Single and paired changes in a nanobody designed against a Cupriavidus calcium-binding protein

The target is a calcium-binding protein from Cupriavidus, possibly one domain of it: MAKRRIDSKREQRISMEIVVDAYTEEECAMAWYCHLEETLSFPFEARVRQTLAASPLRVSEQVCVTGLAHDQLCRFAIFVRAQHNQRDLVVPLAQLVPLRANQSTRLAVSDWHYWCDQGYSF

The starting binder is a nanobody, numbered sequentially along its chain: QVQLQESGGGLVQAGGSLRLSCAASGSIYGIFYSGWYRQAPGKQRELLASIKAYGNTYYADSVKDRFTISRDNAKNTVYLQINSLKPEDTAVYYCNSLITLEEGTAGDYWGQGTQVTVSS

In silico complex, binder last:
């Protein structure tokens, strides 16, 4: 588990721009989903940064992220659609680091990594 | 075809305990997350607890300290231990899981529910 470090700039952006007025777990999930839907530019290339038993992806593999998964799949985390070796997968966004993506996409994914790494939940 | 099957519900006296199980079957690669919900007649379905692939858990304030969620990855089964039961805990209890299929896609699955009835 990553050591918790406060990034006051990210904290302010998350609280004031992303999850503003979200008071429940469901509102928080929708707030993140809507923020990422508005901000991420699809498609983008990404590298796998961690393994998960439930995900077939391994560290250092590259994927093409093609969109967010359906919001009903994103109750407790953000999932994306990704292509790997000509197969369509659904994997957590937290598993991926953008490559050759625009600045808004890189920042938004970085903020999501921060949220997850701090142990914040919805 | 993936199916979720709840079990462990029933009639119990106030102060008692039950252990609910939610077993997933089918061509499953893995489970990203599971959640337990309940719905009493005339009320909205409410989230009680969840557990993610990394083991992170969440509990609603109404059940914190009385309920415990856990999972057995080898059996593709999620459990909810429900202790110190009160008549207001009477409801149908549902499990929900985001499951990765062996083909690589994922789906959001719900069980049929198990009745918990707490008598005074």
């Amino acid at each position: 588990m990553a050591k918790r470090r406060i990034d006051s700039k990210r904290e302010q952006r998350i609280s004031m721009e992303i999850v503003v007025d979200a008071y429940t777990e469901e509102e928080c999930a929708m707030a993140w989903y809507c923020h990422l839907e508005e901000t991420l530019s699809f498609p983008f290339e990404a590298r796998v940064r961690q393994t998960l038993a439930a995900s077939p992806l391994r560290v250092s593999e590259q994927v093409c992220v093609t969109g967010l998964a359906h919001d009903q799949l994103c109750r407790f985390a953000i999932f994306v659609r990704a292509q790997h070796n000509q197969r369509d997968l659904v994997v957590p966004l937290a598993q991926l680091v953008p490559l050759r993506a625009n600045q808004s996409t890189r920042l938004a994914v970085s903020d999501w990594h921060y949220w997850c790494d701090q142990g914040y939940s919805f | 075809q993936v199916q979720l099957q709840e079990s462990g519900g029933g009639l119990v006296q106030a102060g008692g305990s039950l252990r609910l199980s939610c077993a997933a079957s089918g061509s499953i690669y893995g489970i990203f997350y599971s959640g337990w919900y309940r719905q009493a007649p005339g009320k909205q379905r409410e989230l009680l607890a969840s557990i993610k692939a990394y083991g992170n858990t969440y509990y609603a304030d109404s059940v914190k300290d009385r309920f415990t969620i856990s999972r057995d990855n080898a059996k593709n089964t999620v459990y909810l231990q429900i202790n110190s039961l009160k008549p207001e805990d009477t409801a149908v209890y549902y499990c929900n899981s985001l499951i990765t299929l062996e083909e690589g896609t994922a789906g959001d699955y719900w069980g049929q529910g198990t009745q918990v009835t707490v008598s005074s």

All structures and binding changes here are computed, not measured, and reflect how a structure prediction model rates each variant's interface.

The first mutant is Gly30→Arg + Thr105→Val. In the starting binder, Gly30 of CDR1 only grazes target Ala54, and Thr105 of CDR3 is just within reach of target Asp88. Predicted affinity is much lower. The model cannot place the mutant with confidence, so there are no new contacts to interpret. Arginine may crowd the target loop or restrict a backbone that needs glycine's flexibility, but the two changes cannot be separated.

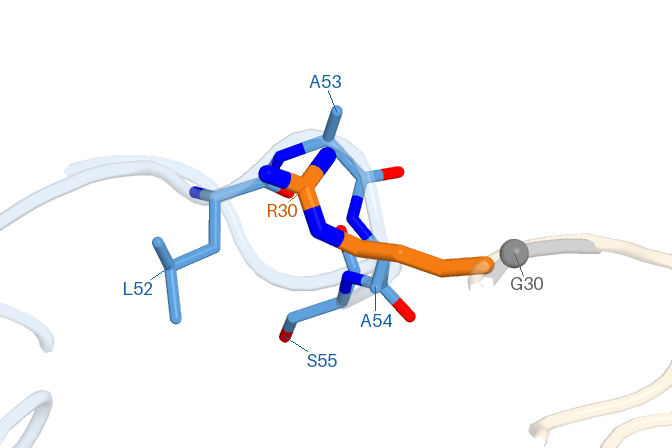
Gly30→Arg, laid onto the earlier pose near target Leu52, Ala53, Ala54 and Ser55, with the old side chain gray, the new one orange and target residues blue. These views use one predicted model apiece and draw its polar contacts as dashes; some don't hold up in repeat predictions, and the text doesn't count them.

Thr100→Ser + Asp108→Glu alters two CDR3 residues of the starting design. Thr100 hydrogen-bonds to the backbone of target Ala54, while Asp108 lies against target Leu73 and forms a salt bridge with target Arg75. Computed binding goes up, and this mutant becomes the best design so far. Ser100 keeps the hydrogen bond and also rests against Ala54, and Glu108 keeps the salt bridge while packing along Arg75. In CDR1, Phe32 now reaches target Leu52, and Tyr33 gains contact with target Leu73 and a hydrogen bond to the Arg75 backbone. The binder seems to sit more snugly, though this mutant alone cannot show which change is responsible.

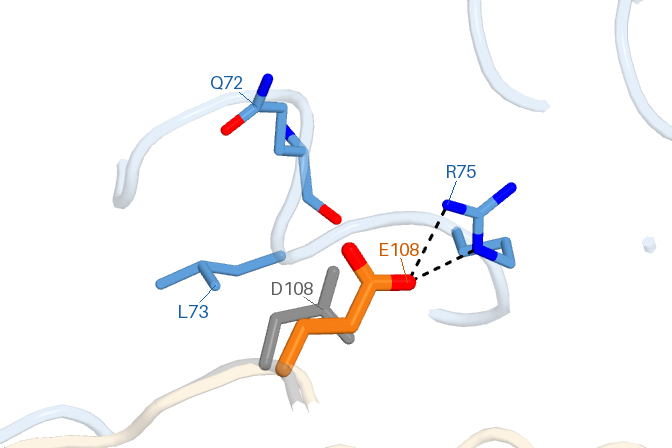
Asp108→Glu beside target Gln72, Leu73 and Arg75.

Ser100→Thr restores a methyl group to the residue that touches and hydrogen-bonds to target Ala54, leaving Glu108 in place. The modelled interface deteriorates. Thr100 makes the same contacts as serine, and binder Leu98 and Glu108 pick up target Phe76. However, binder Tyr33 loses its packing on target Leu73 and its hydrogen bonds to the backbone of Leu73 and Arg75. The branched side chain may shift how the binder sits, and Ser100 is retained.

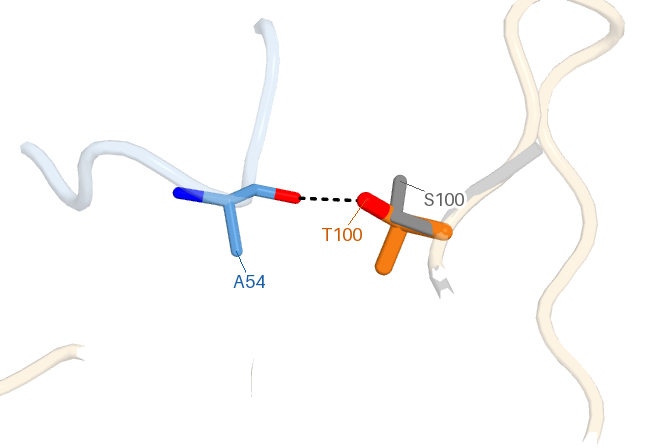
Ser100→Thr next to target Ala54.

Glu108→Asp shortens the binder side chain that lies along target Arg75 and pairs with its charge. This change is predicted to stabilize the complex and is carried forward. Asp108 keeps the salt bridge, and framework Trp110 regains its original contact with Arg75, possibly because the shorter acid leaves it room. The best design so far now differs from the start only by Thr100→Ser, which identifies serine as the helpful part of the earlier pair.

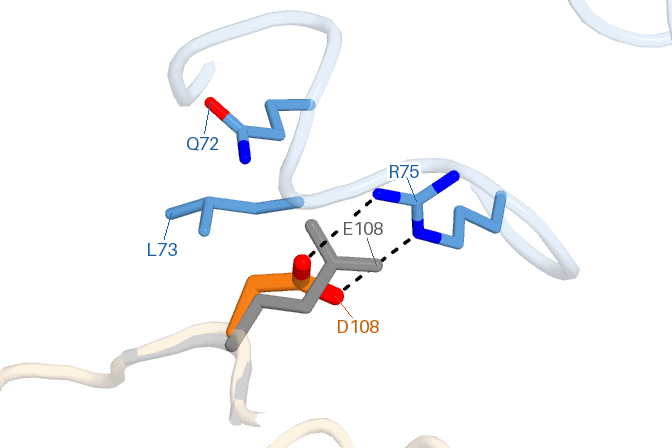
Glu108→Asp with target Gln72, Leu73 and Arg75.

The next mutant combines Ser50→Asn + Leu98→Tyr. Ser50 of CDR2 sits against target Phe76, and Leu98 of CDR3 contacts target Leu73 and Phe79. Computed binding drops sharply, and the mutant is set aside. No reliable pose emerges. Both replacements add bulk and polar atoms against a hydrophobic patch, so either or both could disturb the fit.

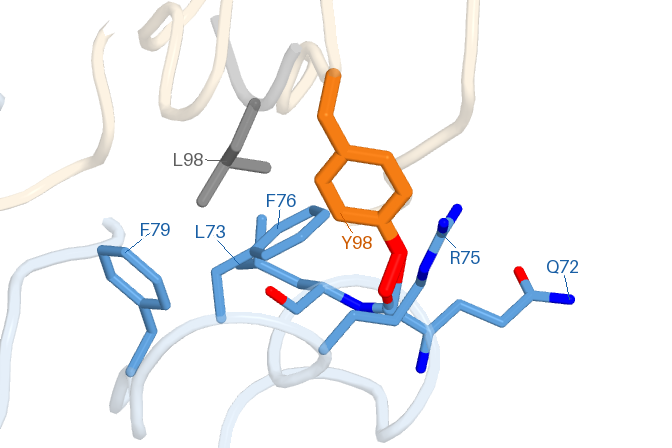
Leu98→Tyr among target Gln72, Leu73, Arg75, Phe76 and Phe79.

Ser100→Ile puts a hydrocarbon side chain in place of the binder hydroxyl that bonds to the backbone of target Ala54. Predicted affinity is far lower. Ile100 still touches Ala54 but cannot make that hydrogen bond. Binder Phe32 loses target Leu52 and Ser55, and binder Tyr33 loses its bond to target Leu73. New contacts from binder Phe32 to target Ala77 and from binder Asn96 to target Arg75 do not compensate. The order of serine, threonine and then isoleucine suggests that this position needs both a hydroxyl and little bulk.

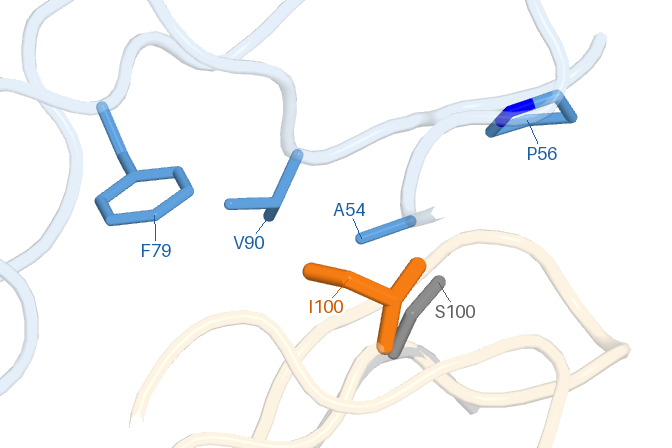
Ser100→Ile near target Ala54, Pro56, Phe79 and Val90.

In CDR2, Ala53→Val enlarges a small side chain that contacts target Leu52. The modelled interface improves, making this the best design so far. Val53 holds on to Leu52 and extends to target Phe79, while framework Leu47 gains a contact with target Glu25. The added methyl groups probably fill spare room between nonpolar target side chains, burying more hydrophobic surface.

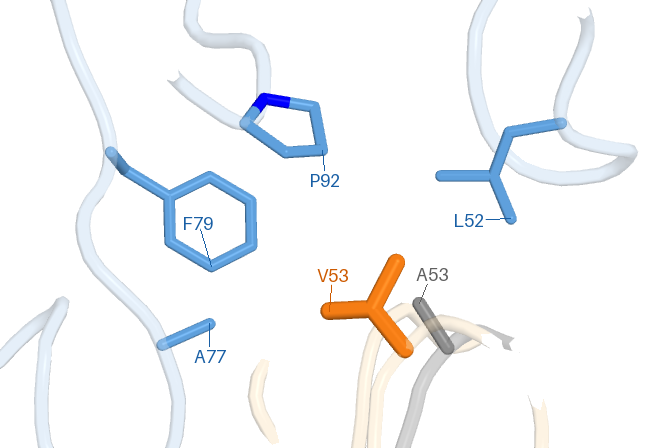
Ala53→Val with target Leu52, Ala77, Phe79 and Pro92.

Ser34→Met lengthens a CDR1 residue that only brushes target Phe76. The change is predicted to destabilize the complex severely. Met34 finds no lasting contact with the target. Binder Phe32 comes away from target Leu52 and Ser55, and binder Tyr33 loses its hydrogen bond to target Leu73. The damage appears indirect, with the long side chain perhaps displacing the neighboring aromatic residues.

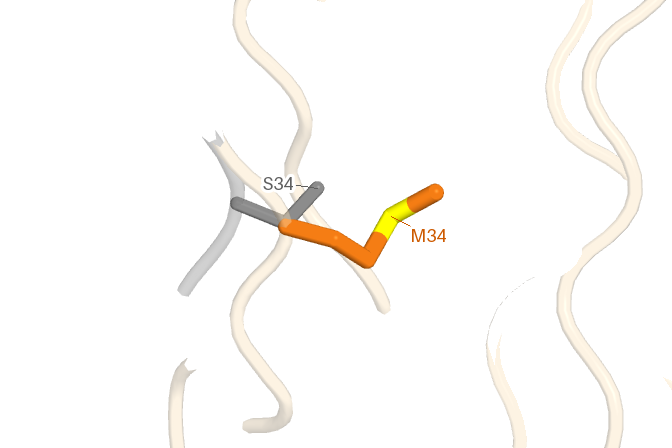
Ser34→Met, with no target residue close enough to be drawn.

Asp108→Ser removes the binder charge that pairs with target Arg75. Predicted affinity is essentially unchanged, and the best design so far keeps Asp108. Ser108 makes only a glancing contact with target Leu73. Binder Tyr33 loses its contacts with Arg75 and binder Phe32 loses target Leu52, but binder Lys52 gains a hydrogen bond to target Ser121 and binder Tyr54 reaches target Ala94. The salt bridge thus seems dispensable, either because it contributes little or because these gains offset it.

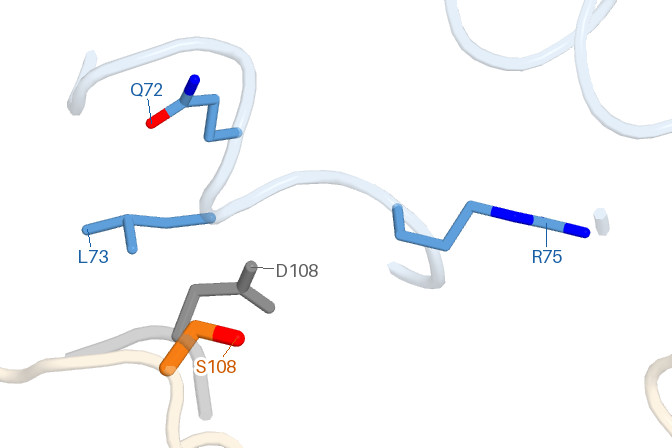
Asp108→Ser beside target Gln72, Leu73 and Arg75.

Asp108→Glu lengthens the same partner of target Arg75, this time with Val53 present in the binder. Computed binding goes down. Glu108 forms the salt bridge and packs along the arginine, but binder Trp110 loses Arg75 and binder Leu47 loses target Glu25. Since aspartate and serine both leave the Trp110 contact intact, length probably matters more than charge here.

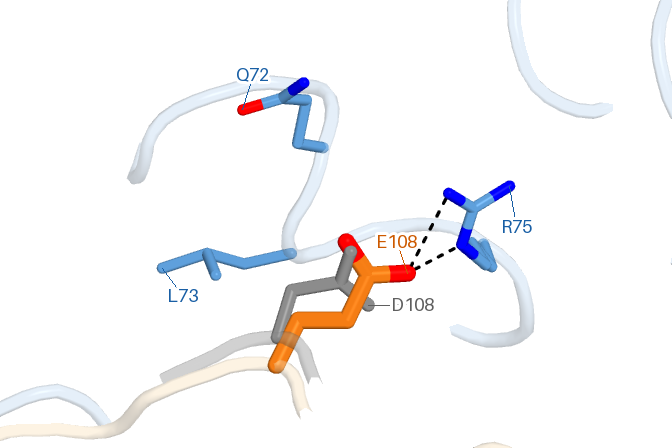
Asp108→Glu in the Val53 design, with target Gln72, Leu73 and Arg75.

Phe32→Leu replaces a CDR1 ring that contacts target Leu52, Ala54, Ser55, Phe79 and Pro92. The modelled interface deteriorates markedly. Leu32 reaches only Ala54 and Phe79. Binder Tyr33 gains packing on target Leu73, but the framework contacts of Leu47 with target Glu25 and Trp110 with target Arg75 disappear. Hydrophobicity alone seems insufficient, as leucine cannot span the surface that the flat ring covers.

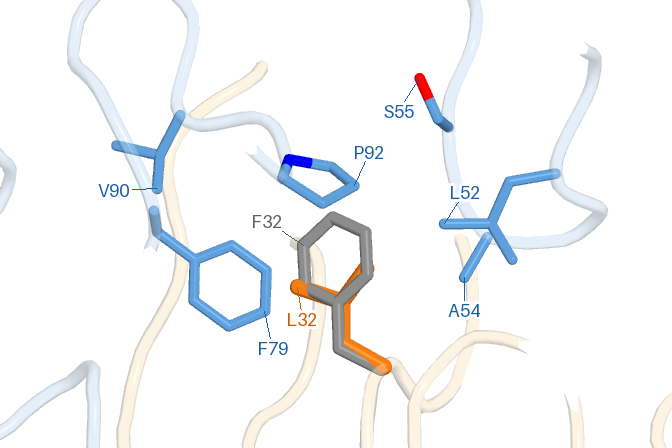
Phe32→Leu among target Leu52, Ala54, Ser55, Phe79, Val90 and Pro92.

Another mutant carries Tyr33→Arg + Asp108→Glu. Binder Tyr33 hydrogen-bonds to the backbone of target Leu73 and Arg75 and lies against Arg75, Phe76 and Phe79, while Asp108 pairs with Arg75. Predicted affinity is much lower. Arg33 retains only Phe76, and Glu108 keeps the salt bridge. Binder Leu47 and Ser50 both lose target Phe76, and Leu47 also loses target Glu25, although binder Phe32 reaches target Phe122 and binder Ala106 reaches Leu73. Glu108 alone costs less, so Arg33 probably deepens the loss by replacing a well-fitted ring with a positive charge near Arg75.

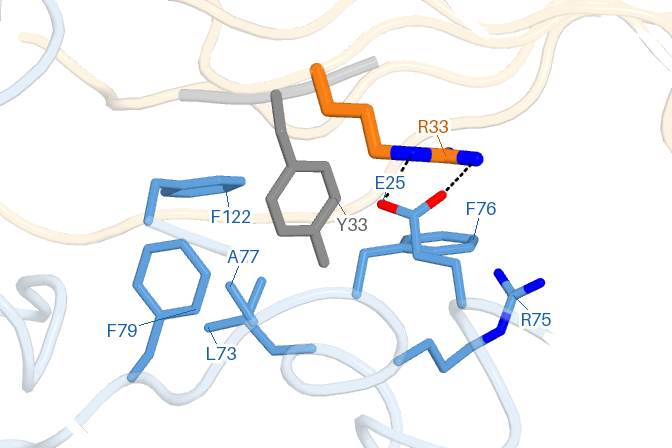
Tyr33→Arg with target Glu25, Leu73, Arg75, Phe76, Ala77, Phe79 and Phe122.

Gly30→Glu + Lys52→Asn changes both CDR1 and CDR2. Gly30 lies at the fringe of target Ala54, whereas Lys52 forms a salt bridge with target Glu25 and rests on target Phe76 and Phe122. Computed binding falls steeply, and the model finds no dependable arrangement of the complex. Asparagine lacks both the charge and the long aliphatic stem of lysine, which could explain the result. However, both mutants that replace Gly30 fare badly, so that change may also contribute.

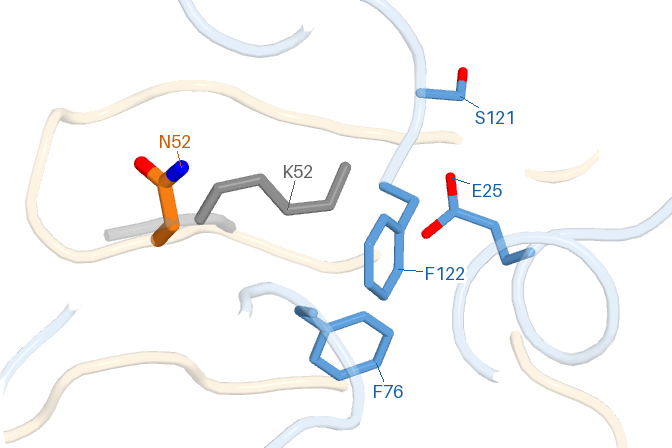
Lys52→Asn, laid onto the earlier pose near target Glu25, Phe76, Ser121 and Phe122.

Ile31→Tyr + Ala106→Val enlarges a CDR1 residue that skims target Ala54 and a CDR3 residue that contacts target Val90. The pair is predicted to destabilize the complex. Neither new side chain gains a partner. Binder Asn96 forms a hydrogen bond to target Arg75, but binder Phe32 loses target Leu52, and binder Tyr33 loses its bonds to the backbone of target Leu73 and Arg75. The extra bulk may unsettle CDR1, though neither change can be singled out.

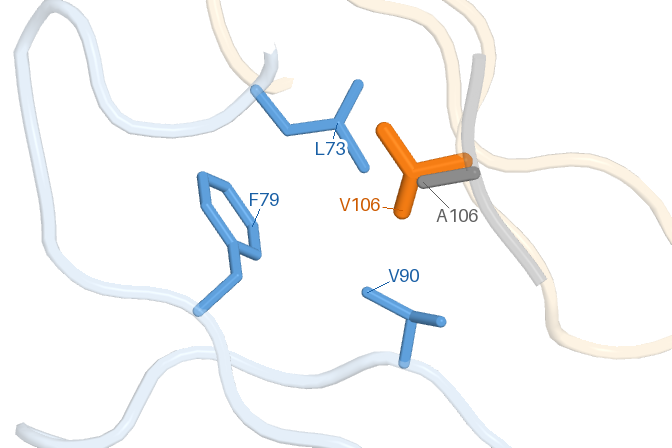
Ala106→Val near target Leu73, Phe79 and Val90.

Gly107→Ile adds a branched side chain at a CDR3 position that makes only faint contact with target Leu73. Predicted affinity is far lower. Ile107 has no persistent target contact, and the backbone of binder Glu103 loses its hydrogen bond to target Arg87. Binder Tyr29 also loses target Ser55, and binder Leu47 loses target Glu25. Glycine probably permits a loop shape that isoleucine cannot adopt.

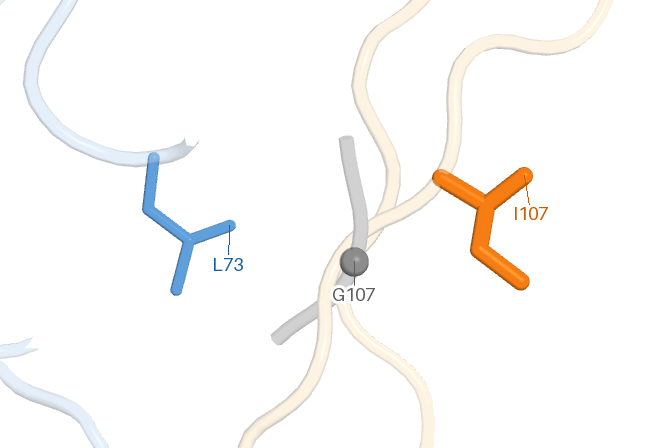
Gly107→Ile next to target Leu73.

The best design overall carries Ala53→Val + Thr100→Ser. Its predicted affinity is much higher than that of the starting nanobody, and its interface is modelled with confidence.

Its sequence is: QVQLQESGGGLVQAGGSLRLSCAASGSIYGIFYSGWYRQAPGKQRELLASIKVYGNTYYADSVKDRFTISRDNAKNTVYLQINSLKPEDTAVYYCNSLISLEEGTAGDYWGQGTQVTVSS

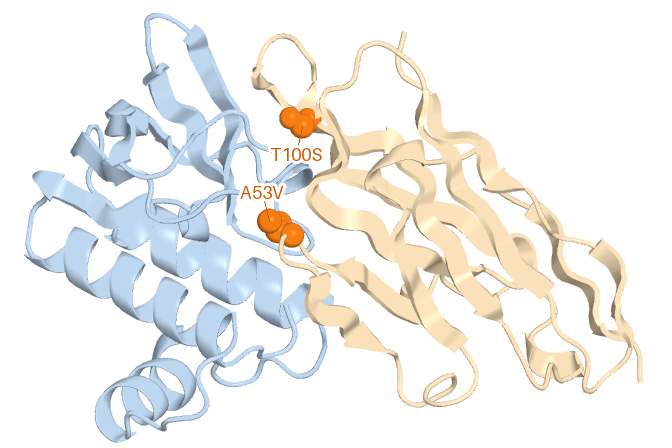
The whole final complex, with the target pale blue, the binder pale orange and the side chains that differ from the start as orange spheres.

For this target, the predictions favor a binder that covers the hydrophobic surface formed by Leu52, Leu73, Phe76, Phe79 and Pro92 while hydrogen-bonding to the exposed backbone nearby. Binder Phe32 and Tyr33 appear to carry the interface, with a broad ring preferred at 32 and a ring bearing a hydroxyl at 33. Binder position 53 favors valine over alanine against target Leu52 and Phe79, and position 100 favors a small hydroxyl side chain facing target Ala54. Position 108 favors a short residue, with or without a charge for target Arg75. Binder Lys52, Ser50 and Leu98 are best retained around target Glu25, Phe76 and Leu73, although they are changed only in pairs.

The predictions disfavor a long side chain at binder position 34, branching at 100, glutamate at 108 and bulk at 107, and less certainly any replacement of Gly30. A residue that scarcely contacts the target does not necessarily have room to grow, since it may help hold the binding loops in place.